# Binding an acidic and aromatic surface on a calcium-binding protein

A surface that mixes carboxylates with aromatic rings poses two chemical problems at once. Its charges need partners to replace the water they lose on binding, while its rings need side chains that fit closely against them. The site studied here, on a calcium-binding protein from Endozoicomonadaceae, was such a surface, and the binder was a helical miniprotein of 88 residues. All structures and outcomes were computed by a structure prediction model, and none was tested experimentally.

Target sequence, possibly a single domain: MDIQHQPSMQNLIEDEIVVDCYDSEEVVSGWYHWLYDQMKFPFTARCIHETRGSLLRVDETVTVTDMGDMDECDAGMRVLIEWKDRTCSVPLEQLVYEGEDKNTQQAIKVWNYWMQQGYSF

Starting binder: MTEFEKAYQIALKGALEQLKKNGITDAEQVSIFQKKFKEALKERYEIDAAILKKKGAPLEPIKMARLIYLYVMVRLRPLFRKLRKKLQ

Folding the sequences together gives this model.
């Protein structure tokens, strides 16, 4: 299903998210604001892989409360989670969204599509 | 001065520097761009400010300006190109 939408995801990215961007900072800003507009915070997510520099384990459930700081998104989009009464920053691709908000579902799918294509900032 | 106006003045310094670097120094052209820049910045500011207020987060002018500056400059790039073309 999602693979069949890849041409439409490519068009969405090129025509709305990174349109008229010339350099990596502009691409980061485009993604940051588009994701912020689409995702409905807070939402529950589940960790799907472990990465160095993140304390999350596979299958741990967290509450995603906000976008991370844009200054920290130069290597990929980051989100803020609540972890044991503290706020932590984690890569968005470390998480899966299994909730019902369609805009949040689409946003994460489009971001993962971009990451899967191997695009860099 | 309002919180928005503070953020606008910070972002405007960057926008005017970009106009100067690209040879857009005619007063009327600068005024046209500055008006559109303020309108776009205000629209984005209101969206982001509403999100932050709903979450109880503070609205810091410097951070808001940095958050929205590049986004607005990219959105106005067609106008920027149009003004540069008129210099030819």
């Amino acid at each position: 299903m999602d693979i069949q939408h890849q041409p439409s995801m490519q068009n969405l990215i090129e025509d709305e998210i990174v349109v008229d961007c010339y350099d990596s900072e502009e691409v980061v800003s485009g993604w940051y604001h588009w994701l912020y507009d689409q995702m409905k915070f807070p939402f529950t997510a589940r960790c799907i892989h472990e990465t160095r520099g993140s304390l999350l384990r596979v299958d741990e459930t967290v509450t995603v409360t906000d976008m991370g700081d844009m200054d920290e998104c130069d290597a990929g989009m980051r989100v803020l989670i609540e972890w044991k009464d503290r706020t932590c920053s984690v890569p968005l691709e470390q998480l899966v969204y299994e909730g019902e908000d369609k805009n949040t579902q689409q946003a994460i799918k489009v971001w993962n599509y971009w990451m899967q294509q191997g695009y860099s900032f | 001065m309002t919180e928005f106006e503070k953020a606008y003045q910070i972002a405007l310094k960057g926008a005017l520097e970009q106009l100067k670097k690209n040879g857009i120094t005619d007063a009327e052209q600068v005024s046209i761009f500055q008006k559109k820049f303020k309108e776009a910045l205000k629209e984005r500011y209101e969206i982001d400010a509403a999100i932050l207020k709903k979450k109880g987060a503070p609205l810091e002018p410097i951070k808001m300006a940095r958050l929205i500056y590049l986004y607005v400059m990219v959105r106005l790039r067609p106008l920027f190109r149009k003004l540069r073309k008129k210099l030819q």

In the starting model, binder helix 2 met the target's His33, Tyr36, Asp37 and Asp66. Helix 3 ran along the target helix bearing Glu25, Glu26, Ser29 and His33, and reached a loop containing Asp20, Cys21 and Tyr22. Each trial was compared with the baseline, the best design up to that point. Changes always refer to binder residues.

## Helix 3 and the target helix

Trial 1 made Arg66Lys, replacing an arginine that formed a salt bridge with the target's Asp71. Predicted affinity increased, and the variant became the baseline. Lys66 lacked the bridge and only grazed the target's Met70. The bridge was evidently dispensable, although the contacts did not explain the gain.

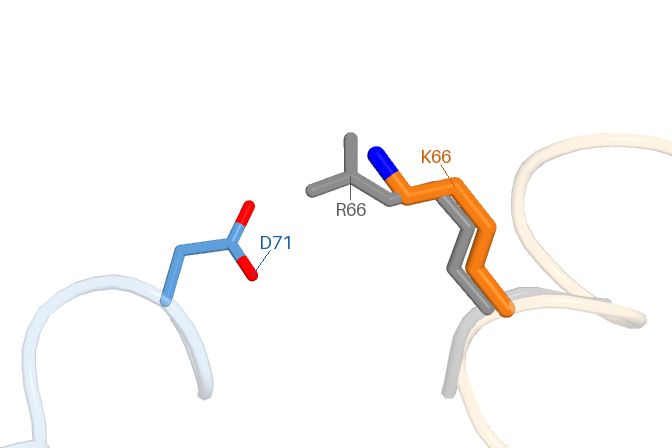
Arg66Lys near the target's Asp71, with the old side chain in gray, the new one in orange and target residues in blue. Only one of the repeated predictions is pictured each time, with dashes for its possible hydrogen bonds; only those that persist from model to model count as bonds in the text.

In trial 2, Ile68Val shortened a side chain that brushed the target's His33. Predicted affinity was essentially unchanged, so the baseline stayed. Val68 had no persistent contact with the target, suggesting that the extra methylene group had contributed little.

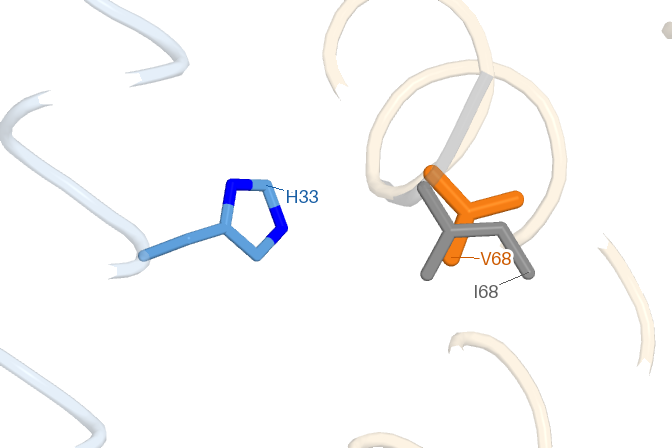
Ile68Val beside the target's His33.

Trial 3 introduced Tyr71Trp. The tyrosine lay against the target's His33 and hydrogen-bonded with Ser29 through a backbone group. A large decrease in predicted affinity followed, and no reliable binding arrangement emerged. The broader indole, which also lacks the hydroxyl, probably could not take the tyrosine's place against the target helix.

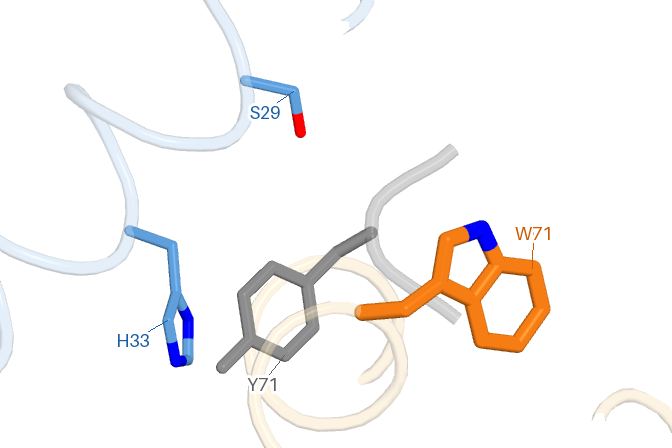
Tyr71Trp with the target's Ser29 and His33.

## Nonpolar contacts on helices 2 and 3

Trial 4 combined Ile51Trp + Lys66Val. Ile51, on helix 2, rested on the target's Tyr36, while Lys66 lightly touched Met70. Predicted affinity decreased sharply, and the binder could not be placed with confidence. Crowding at Tyr36 or loss of the lysine's charge might have been responsible, but the two could not be separated.

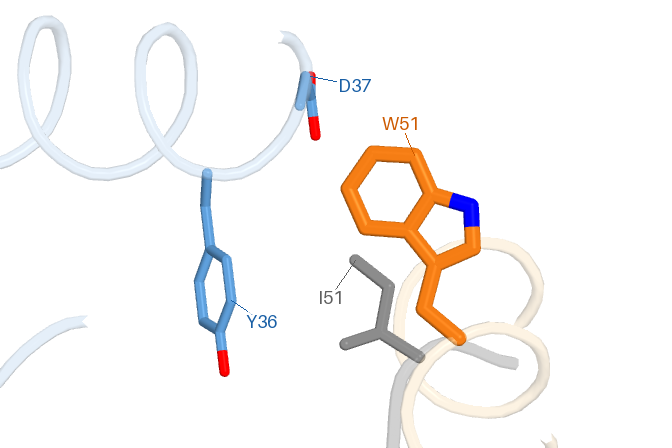
Ile51Trp, overlaid on the earlier design's pose, near the target's Tyr36 and Asp37.

Val74His, in trial 5, altered a helix 3 residue nestled against the target's Asp20, Cys21 and Glu26. The result was a steep decrease in predicted affinity, with no dependable model of the complex. The space between the target's loop and helix may have been too tight for a ring.

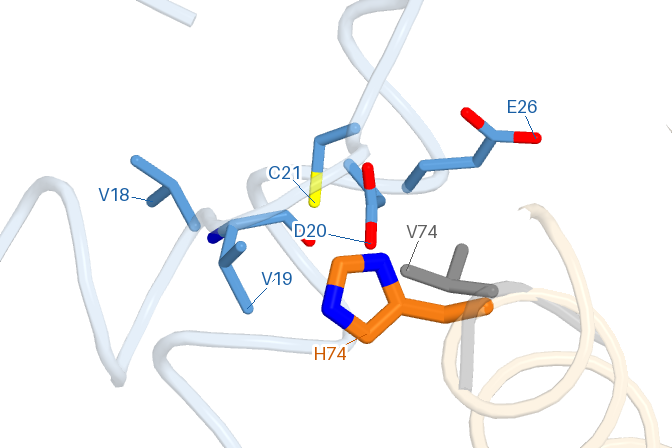
Val74His, overlaid on the earlier pose, among the target's Val19, Asp20, Cys21 and Glu26.

Trial 6 made Ile51Phe alone, at the contact with the target's Tyr36. Predicted affinity decreased greatly, and the binder's position became uncertain. Aromatic rings often pair well, but a large nonpolar ring probably fitted poorly here, close to the target's charged Asp66.

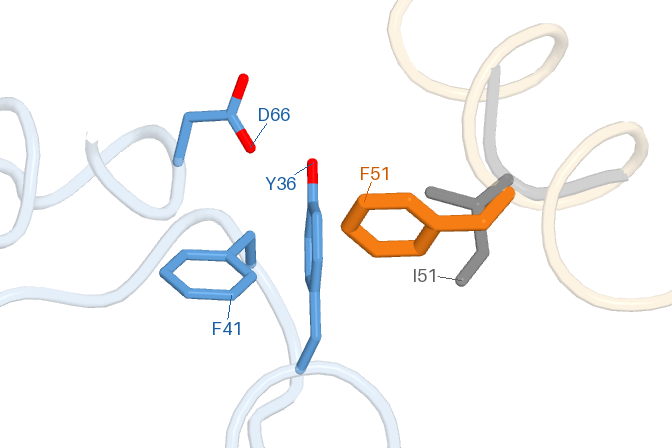
Ile51Phe, overlaid on the earlier pose, with the target's Tyr36, Phe41 and Asp66.

## Helix 1 and the polar contacts

In trial 7, Ala7Gln enlarged a helix 1 residue that had no lasting contact with the target. Predicted affinity decreased markedly, and no convincing complex formed. The interface contacts offered no explanation, though glutamine might have disturbed packing among the binder's own helices.

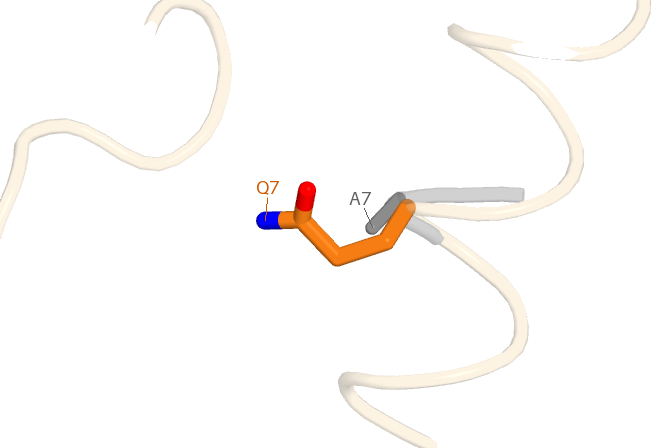
Ala7Gln, overlaid on the earlier pose, with no target residue close enough to draw.

Trial 8 made Arg44Lys on helix 2, where the arginine lay against the target's His33 and formed a salt bridge with Asp37. There was a large decrease in predicted affinity, and the binding arrangement was left unresolved. Since lysine kept the charge, the loss pointed to arginine's reach and flat guanidinium group, which can engage a ring and a carboxylate together.

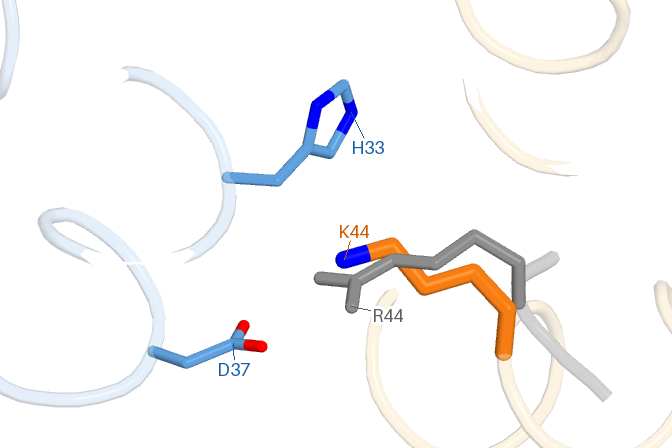
Arg44Lys, overlaid on the earlier pose, with the target's His33 and Asp37.

## The loop around the target's Asp20

Trial 9 paired Val74Leu + Arg77Val. Val74 sat against the target's Asp20, Cys21 and Glu26. Arg77 contacted Asp20 and Tyr22, hydrogen-bonded to the Asp20 backbone and formed a salt bridge with Glu26. Predicted affinity decreased severely, leaving no trustworthy pose. Valine could not reproduce the arginine's polar bonds, and leucine may have crowded the loop, but neither change was isolated.

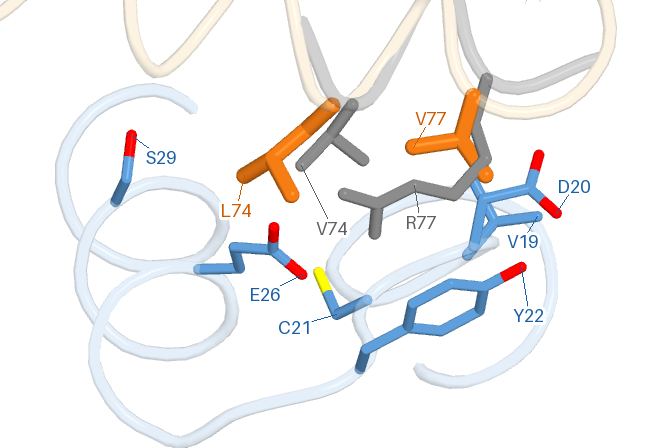
Val74Leu + Arg77Val, overlaid on the earlier pose, near the target's Asp20, Cys21, Tyr22 and Glu26.

In trial 10, Val74Tyr alone replaced the valine beside the target's Asp20, Cys21 and Glu26. Predicted affinity again decreased sharply, and the binder found no well-defined position. Histidine, leucine and tyrosine differ in polarity but are all larger than valine, making size the likeliest common cause.

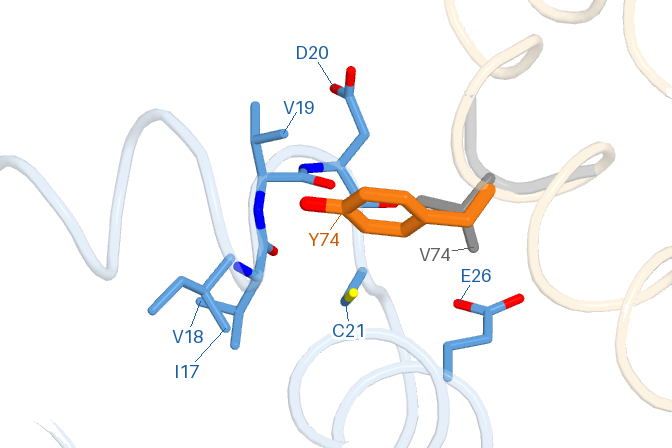
Val74Tyr, overlaid on the earlier pose, against the target's Val19, Asp20, Cys21 and Glu26.

## Helix 2 around the target's Tyr36

Trial 11 introduced Ile51His at the residue resting on the target's Tyr36. Predicted affinity increased greatly, and this design became the baseline. His51 kept the contact with Tyr36, so the contacts alone did not account for the gain. Imidazole is smaller and more polar than the rings of phenylalanine and tryptophan, and may have better suited a tyrosine flanked by acidic groups.

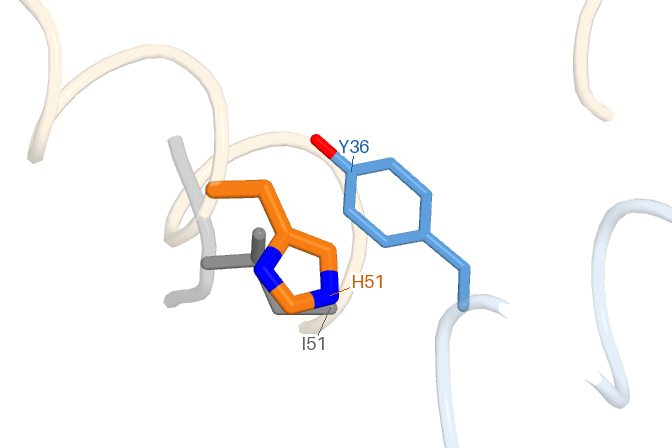
Ile51His against the target's Tyr36.

Lys54Ala, in trial 12, truncated a helix 2 lysine that only skimmed the target's Phe41. Predicted affinity decreased, and the change was dropped. Ala54 made no regular target contact. Elsewhere, the binder's Asp48 lost a hydrogen bond to His33 and Lys55 stopped packing against Asp66, while Leu70 gained contact with Glu26. A small shift of the binder, or reduced attraction to the acidic target, could have caused the decrease.

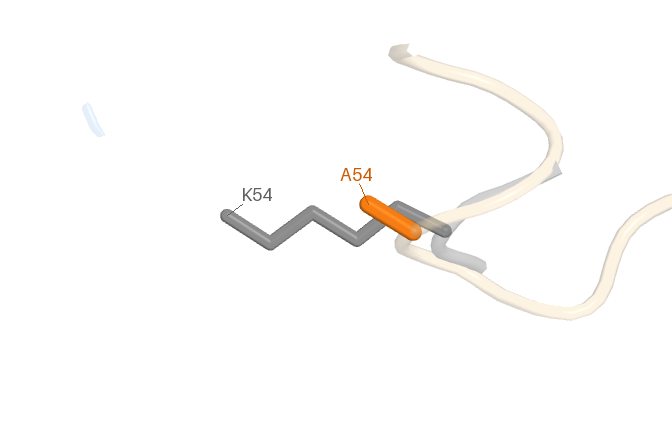
Lys54Ala, with the old binder overlaid on the new pose and no target residue close enough to draw.

Trial 13 combined Asp48His + Val74Thr. Asp48, on helix 2, hydrogen-bonded to the target's His33, and Val74 now lay against Asp20 and Glu26. Predicted affinity increased, and both changes entered the baseline. His48 kept the hydrogen bond and also packed against His33 and Tyr36, while Thr74 contacted Asp20 and Cys21. The binder's Arg44 gained a hydrogen bond to His33, and His51 gained one to Asp66, although Lys55 lost its packing there. Removing a negative charge probably suited this target, and threonine offered polarity at about valine's size, but neither change could be credited alone.

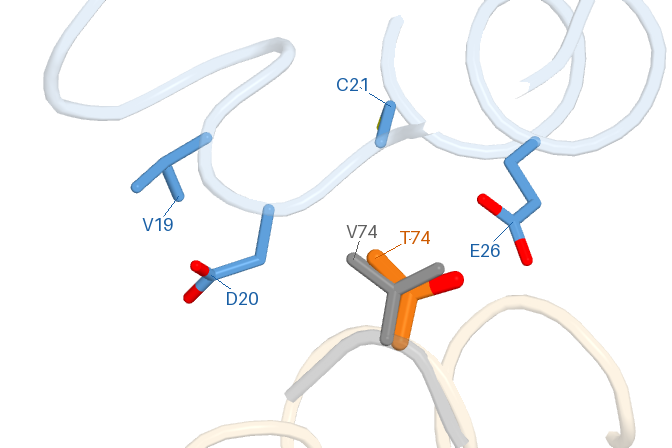
Val74Thr, from the Asp48His + Val74Thr variant, with the target's Val19, Asp20, Cys21 and Glu26.

## The edge of the interface and beyond

In trial 14, Arg75Glu reversed the charge of a helix 3 residue that hydrogen-bonded to the backbone of the target's Glu16. Predicted affinity decreased steeply, with no credible placement of the binder. Glutamate could not donate that bond and was probably repelled by the surrounding acids.

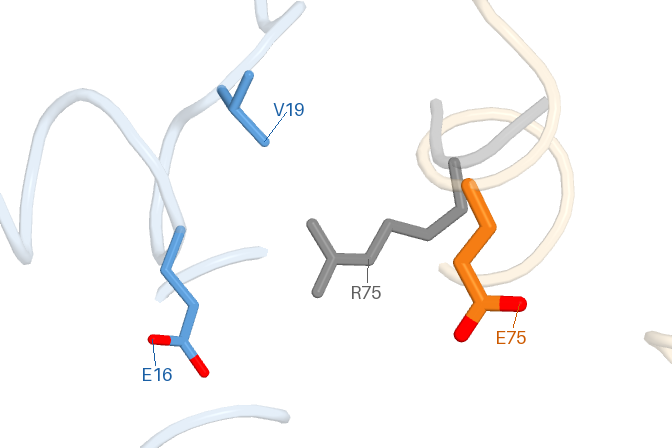
Arg75Glu, overlaid on the earlier pose, near the target's Glu16 and Val19.

Trial 15 made Gln29His + Ala40Ile, at helix 2 positions with no sustained target contact. The decrease in predicted affinity was large. Neither new residue engaged the target, so direct contacts did not explain it. Either change might have disturbed the binder's own structure.

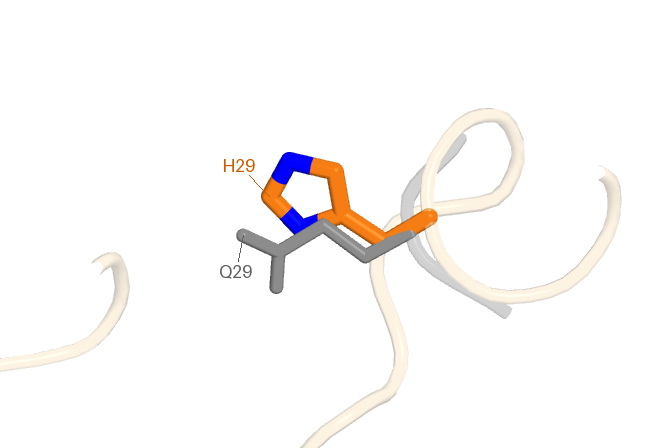
Gln29His, from the Gln29His + Ala40Ile variant, with no target residue close enough to draw.

Trial 16 applied Ile68Val to the current baseline, in which Ile68 still brushed the target's His33. Predicted affinity held about level, and the baseline was retained. Val68 touched His33 just as lightly, consistent with a marginal role for this position.

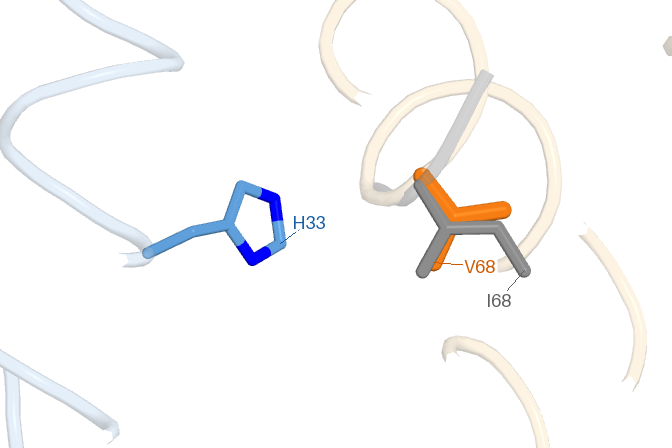
Ile68Val in the later baseline, beside the target's His33.

## What the target asks of a binder

The best design came from trial 13 and carried Asp48His + Ile51His + Arg66Lys + Val74Thr. Its interface was modelled with confidence, and its predicted affinity was far above that of the starting binder.

Final binder: MTEFEKAYQIALKGALEQLKKNGITDAEQVSIFQKKFKEALKERYEIHAAHLKKKGAPLEPIKMAKLIYLYVMTRLRPLFRKLRKKLQ

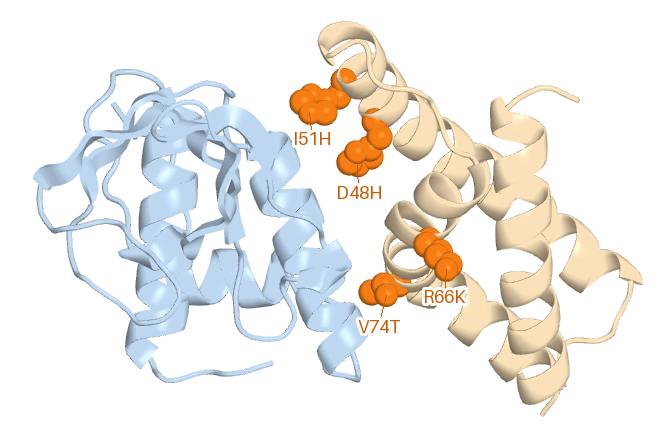
The final complex, with the target in pale blue, the binder in pale orange and the side chains that differ from the start as orange spheres.

On binder helix 2, the predictions favored arginine at 44 to span the target's His33 and Asp37, and a compact, polar histidine at 51 between Tyr36 and Asp66. Lysine was preferred to alanine at 54, and Lys55 supplied a salt bridge to Asp66. Histidine at 48 was supported, though only together with threonine at 74.

On helix 3, Leu67, Leu70 and Tyr71 covered the target helix, although of these only Tyr71 was varied. Position 74 called for a small branched residue, valine or threonine. Arg75, Arg77 and Arg81 supplied hydrogen bonds and salt bridges to the region from the target's Glu16 to Glu26. Lysine was preferred to arginine at 66, and position 68 accepted isoleucine or valine.

The predictions argued against larger residues at 74, large nonpolar rings at 51, tryptophan at 71, lysine at 44 and a negative charge at 75. They also counseled caution in enlarging the binder's alanines away from the interface. Overall, they favored positive charges facing the target's acids and closely fitted side chains against its rings.